User: The target is a DUF59 domain-containing protein: MAHSEAASTAEQCRTALEDVTDPELPISIVDLGLIYEVTHDDGHVDVDMTLTAMGCPAAQLMVEEVEERLLELSDVESVDVDIVWDPVWTKDKMTEAGKQQLQSLGISV
The starting nanobody, numbered sequentially along the chain, is: DVQLVESGGGVVQPGGSLRLSCVASGYPVSKLFAGWYRQAPGKEREKVAHISRYGRESYADSAKGRFTISRDESKNTVYLQMNSLRPEDTAAYYCRAIDLRYRAYYWGQGTLVTVSS

The two are predicted to dock like this:
């Protein structure tokens, strides 16, 4: 039990997604609160993510970057990313680090 | 349609080296997420190494420091250089490529690697 602290694959995925940034803002999609759920089952990862605005022109690119980053993980064989709109994204979903990064760019949160 | 053909497998003594090749046809290898998997008898298939569309390499712990993935865009080929081979590296090695635009997954036929004295 002493080493049960090893992060689950789903936790490793969420951490890895900190490397994926929004194409409009140089802030990770995790810190922006865009990742609602990550689940892993037998090598397959499902991601529910949202967007801050409808009609984001970079949505497909962002989905591909999420998929590529997760496929780099040793326990991930395949990935599905679903764009979901419920719950509606709000600024309260951002992490404190994400809010601090926006403030450092002069953006009010 | 993407097709992948592996070659370079064979029998080698422990400590030896082999270079596997995966020739892609039908699409530029530089636009594919590509990698190598292996499956030893009685074991589940496992990821060995991959190279992203942008050239980022990643390795399983069992391969780090011994194996190198690379690609040659002019030959549309992905390579796996395997050094310091061990009996536990004995497996069928499979090339895999993913066209992320369509979530299209492609597998090669496999090439056998046997590490035995």

The structures and outcomes discussed here come from a structural model, so they are plausible but untested predictions.

Relative to the starting template, is the Leu100Arg variant a tighter or a looser binder?

Expert: Much looser, by prediction. The binder's Leu100, in CDR3, rests against Glu68 on a target helix. Arginine might seem to suit that acidic neighbor, but the model cannot place the variant reliably, which suggests that leucine's compact, nonpolar shape matters more.

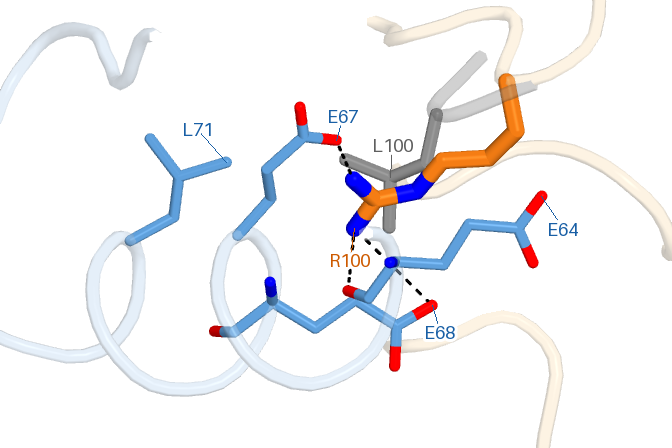
Leu100Arg, with the old side chain gray, the new one orange, and target Glu64, Glu67, Glu68 and Leu71 blue. Dashes in these pictures mark polar contacts in a single prediction; the text counts only contacts that most of the models share.

User: Is the Arg56Leu variant a stronger binder?

Expert: No, it is predicted to be far weaker. Arg56 in the binder's CDR2 forms salt bridges with target Glu68 and Glu72. Leucine has no charge to offer them, and no dependable pose emerges.

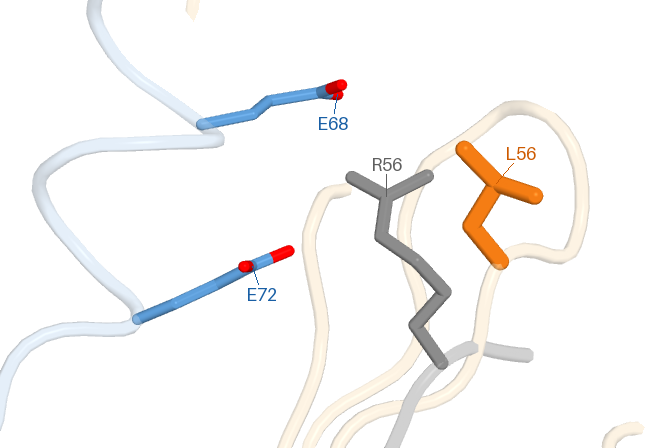
Arg56Leu with target Glu68 and Glu72.

User: What does Leu100Asn do to the interaction?

Expert: It loosens it greatly in the model, leaving the binding mode uncertain. Asparagine is close to leucine in size but polar, so it probably packs poorly against the carbon stem of target Glu68.

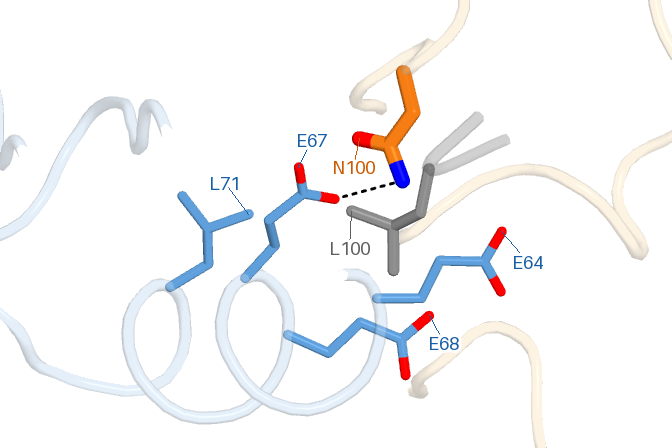
Leu100Asn with target Glu64, Glu67, Glu68 and Leu71.

User: Should Phe33Tyr be considered a downgrade?

Expert: Yes, a predicted downgrade. The binder's Phe33, in CDR1, lies against target Glu68, Leu71 and Glu72. Tyrosine's extra hydroxyl may crowd that patch, though the variant's placement is too uncertain to tell.

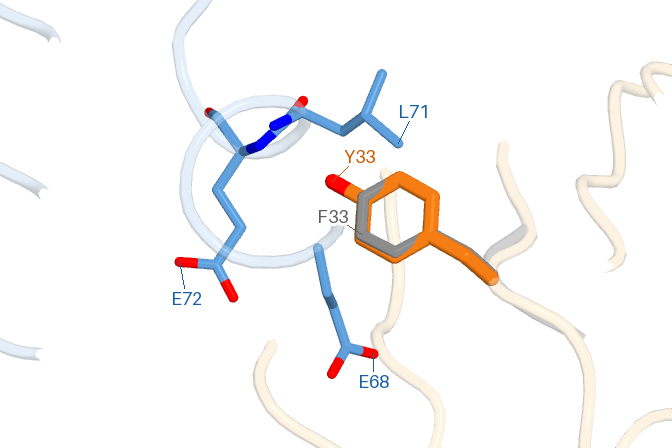
Phe33Tyr with target Glu68, Leu71 and Glu72.

User: If we swap in Arg56Tyr, does the binder hold on any differently?

Expert: Yes, it is expected to lose much of its hold, with no clear pose. Tyrosine can donate a hydrogen bond but cannot replace the salt bridges to target Glu68 and Glu72.

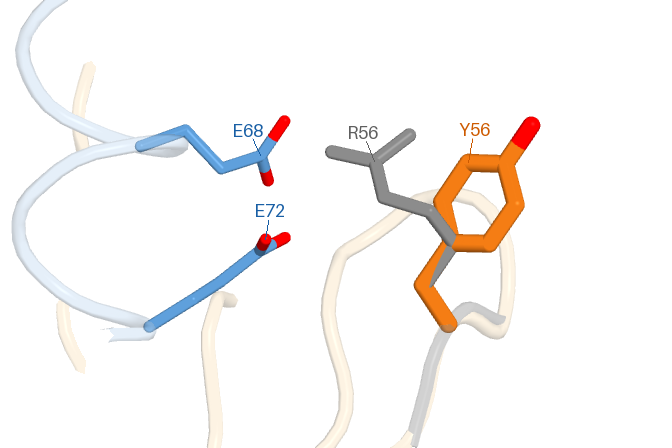
Arg56Tyr laid onto the template's pose, with target Glu68 and Glu72.

User: Is Arg53Asp tighter or looser than the template?

Expert: Far looser, the model predicts. Arg53 in the binder's CDR2 pairs with target Glu64 and Glu68, and its backbone also hydrogen-bonds to Glu68. The variant has no trustworthy pose, plausibly because aspartate turns attraction into repulsion.

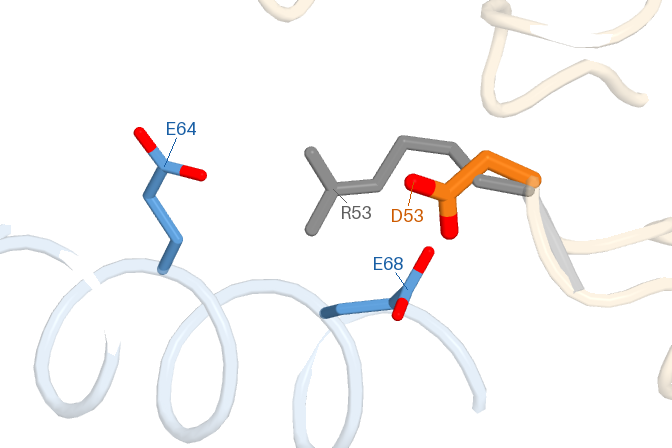
Arg53Asp laid onto the template's pose, with target Glu64 and Glu68.

User: Is Arg53Thr a stronger binder?

Expert: No, it is predicted to be weaker, and its position on the target is unresolved. Short, neutral threonine cannot form either of arginine's salt bridges, so removing the positive charge seems costly even without reversing it.

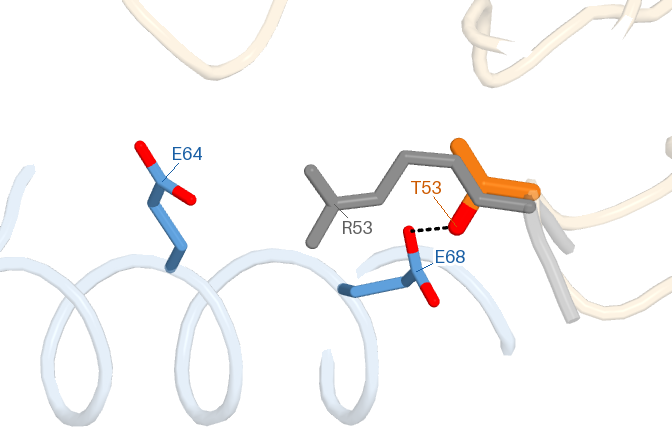
Arg53Thr with target Glu64 and Glu68.

User: Say what Leu100Trp does to the interaction.

Expert: It loosens the modelled interaction. Tryptophan is largely nonpolar, but may be too bulky for leucine's place against target Glu68. There is no reliable pose to confirm this.

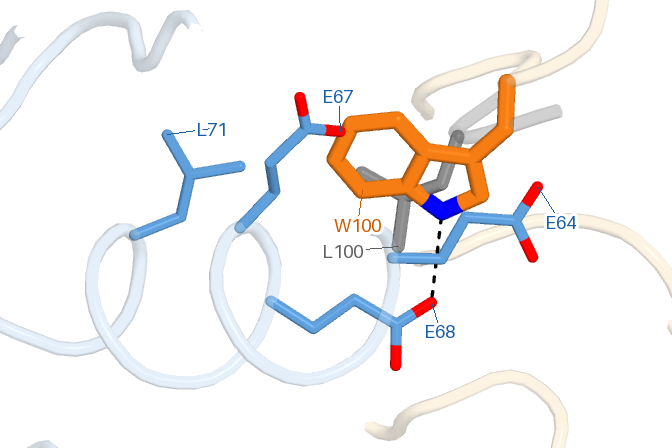
Leu100Trp with target Glu64, Glu67, Glu68 and Leu71.

User: Would Arg101Thr be a downgrade from the template?

Expert: Yes, a large predicted downgrade, with no convincing pose. Arg101 in the binder's CDR3 only grazes target Gln60 and Glu64, so contacts don't explain the loss. It may attract the acidic surface from a distance or support the loop's shape.

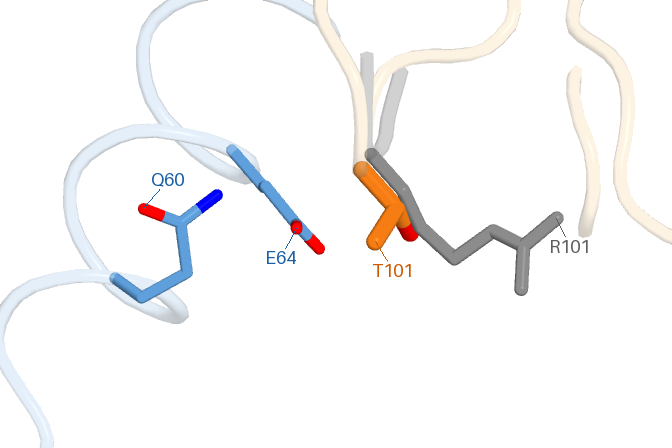
Arg101Thr with target Gln60 and Glu64.

User: With Phe33Met, does the binder hold on any differently?

Expert: Yes, it is predicted to hold on better. Methionine keeps the packing against target Glu68, Leu71 and Glu72, and the binder's Leu100 now also reaches target Glu64. A flexible chain may fit the helix better than a rigid ring. Met33 joins the template.

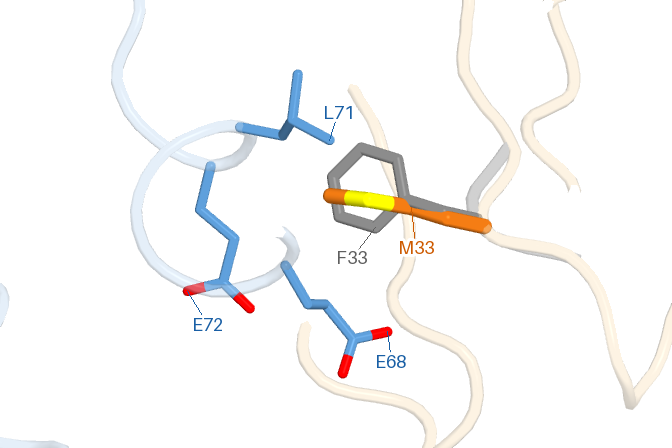
Phe33Met with target Glu68, Leu71 and Glu72.

User: Against this template, is Ser52Ala tighter or looser?

Expert: Tighter, by prediction. At this CDR2 position, serine and alanine both sit against target Glu68, so the contacts show no clear cause. Shedding a hydroxyl with no hydrogen bond to the target may make burial easier. Ala52 is carried forward.

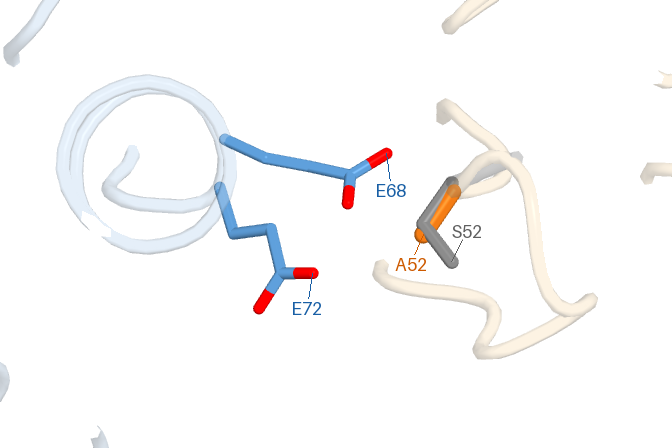
Ser52Ala with target Glu68 and Glu72.

User: Is the His50Phe variant a stronger binder?

Expert: Yes, stronger in the model. The binder's His50, in CDR2, leans on target Glu72, whereas phenylalanine makes no consistent target contact. Framework Tyr37 gains a hydrogen bond to target Glu77, and the benefit may be indirect, through packing within the nanobody. The template takes on Phe50.

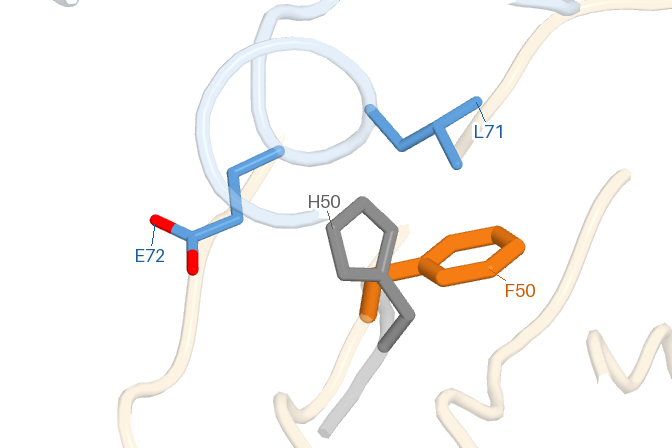
His50Phe with target Leu71 and Glu72.

User: What does Leu100His do to the interaction?

Expert: It loosens it sharply, according to the model, and the pose becomes doubtful. Leucine now packs against both target Glu64 and Glu68, and a flat, polar ring appears to be a poor substitute.

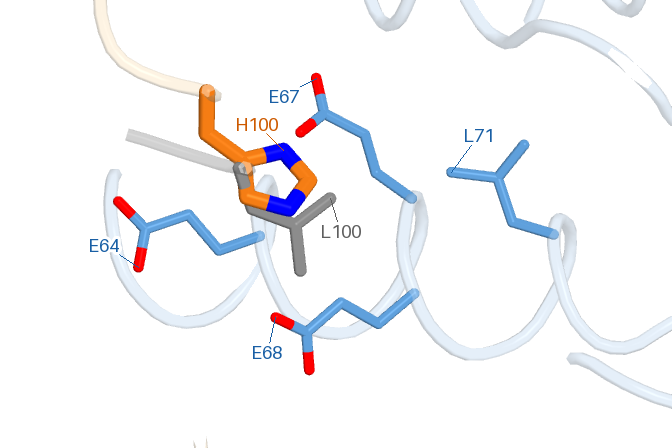
Leu100His with target Glu64, Glu67, Glu68 and Leu71.

User: Should we count Tyr59His as a downgrade?

Expert: No, it is predicted to be a lateral move, so the template keeps Tyr59. This CDR2 residue only brushes target Ser74, and histidine has no lasting contact. The binder's Tyr37 loses its hydrogen bond to target Glu77, suggesting that bond is not decisive.

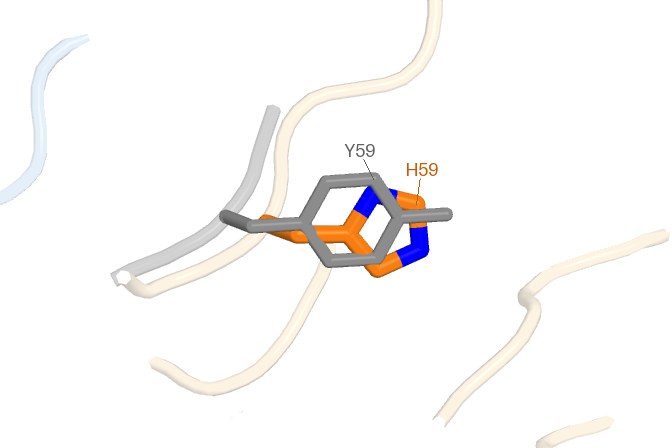
Tyr59His, with no target residue close enough to be drawn.

User: If we swap in Arg56Glu, does the hold change?

Expert: Yes, the binder is expected to lose hold. Arginine's salt bridge to target Glu72 gives way to two negative charges close together. The binder's Tyr37 and Ser58 lose hydrogen bonds to target Glu77 and the Glu72 backbone, although its Arg103 gains packing against target Asp80. The contacts don't explain why this costs less than leucine or tyrosine did on the earlier template.

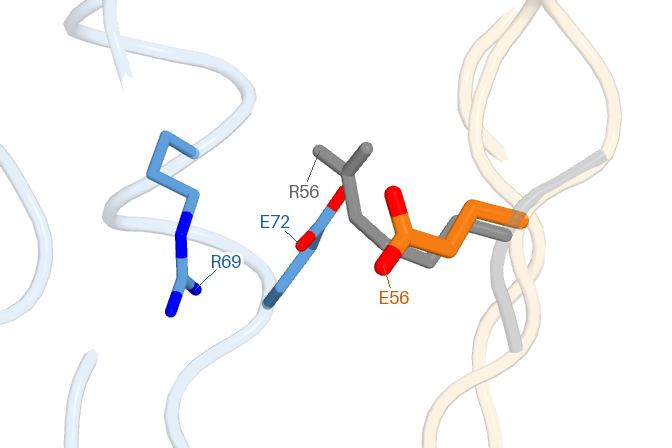
Arg56Glu with target Arg69 and Glu72.

User: Is Ala52Ile tighter or looser than the template?

Expert: Neither; predicted affinity is about the same, and Ala52 stays. Isoleucine touches target Glu72 as well as Glu68, and the binder's Arg103 settles against target Asp80. Those gains may be offset by the loss of the hydrogen bonds from the binder's Tyr37 and Ser58.

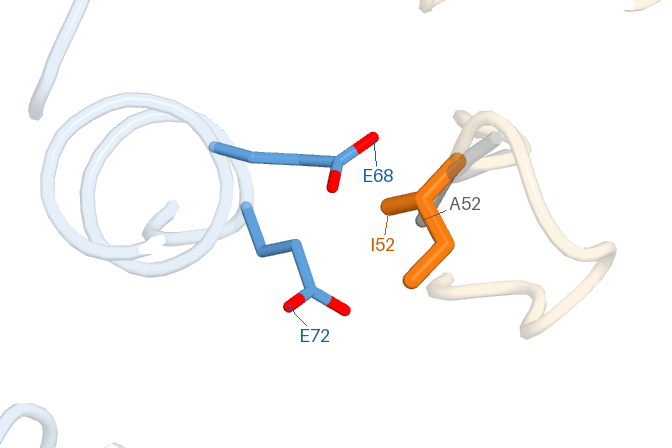
Ala52Ile with target Glu68 and Glu72.

User: Is Arg96Leu a stronger binder?

Expert: No, it is predicted to be much weaker and cannot be placed with confidence. Arg96 in the binder's CDR3 hydrogen-bonds to the backbone of Glu77, in a target loop. Leucine's side chain can supply neither that bond nor a positive charge.

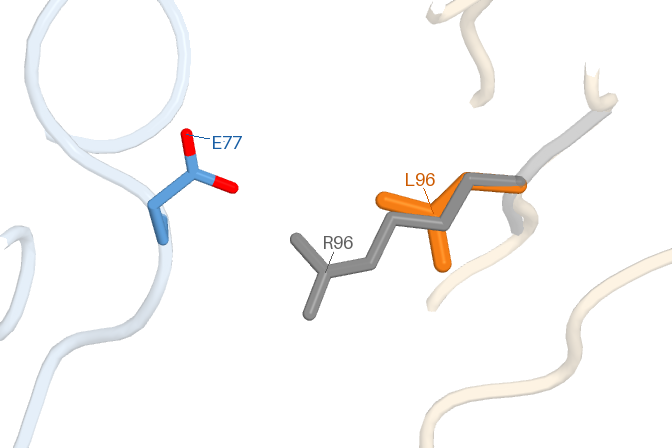
Arg96Leu laid onto the template's pose, with target Glu77.

User: Say what Arg53Leu does to the interaction.

Expert: It loosens the predicted interaction severely, leaving no well-defined pose. Arginine both packs against target Glu68 and pairs with Glu64 and Glu68. Leucine could offer packing, but that seems insufficient without the charge.

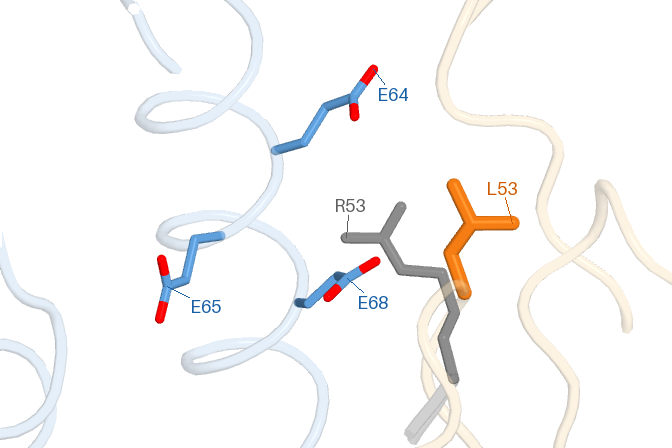
Arg53Leu with target Glu64, Glu65 and Glu68.

User: On the current template, is Arg53Thr a downgrade?

Expert: Yes, a large one by prediction. Threonine keeps the packing and backbone hydrogen bond with target Glu68 and adds another hydrogen bond to it. However, both salt bridges disappear, as does the bond from the binder's Ser58 to the target's Glu72 backbone. A neutral hydrogen bond apparently cannot replace the charge pairs.

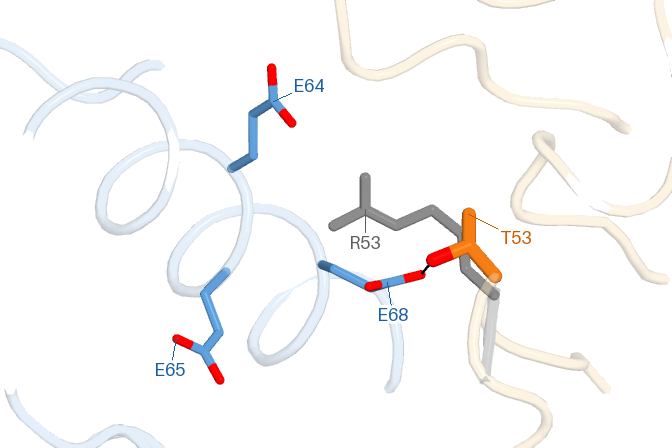
Arg53Thr with target Glu64, Glu65 and Glu68.

User: Which design is best overall?

Expert: Phe33Met/His50Phe/Ser52Ala is predicted to bind far better than the start, with moderate confidence in its interface. Its sequence is: DVQLVESGGGVVQPGGSLRLSCVASGYPVSKLMAGWYRQAPGKEREKVAFIARYGRESYADSAKGRFTISRDESKNTVYLQMNSLRPEDTAAYYCRAIDLRYRAYYWGQGTLVTVSS

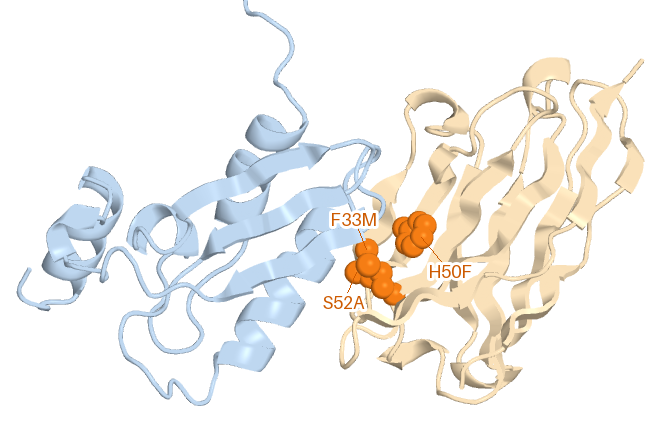
The whole final complex, with the target pale blue, the binder pale orange and the mutated side chains as orange spheres.

User: What does this target want from a binder?

Expert: The predictions favor positive charge facing its glutamate-rich helix: binder Arg53 for target Glu64 and Glu68, and Arg56 for Glu72. They also favor keeping Arg96 at the target's Glu77 backbone and the peripheral Arg101.

Among those charges, they favor nonpolar side chains of the right shape: leucine at binder position 100, methionine at 33, and alanine or isoleucine at 52, with phenylalanine at 50 probably helping indirectly.

Other modelled contacts are never mutated, so their importance is untested. The binder's Arg103 pairs with target Glu67 and Asp80, its Lys47 bonds to the backbone of target Leu71, Leu73 and Val76, and its Ile98 and Tyr105 pack against target Leu71 and Ser78, respectively.

The predictions argue against neutral or acidic replacements for the tested arginines, polar or bulky residues at binder position 100, and tyrosine at 33.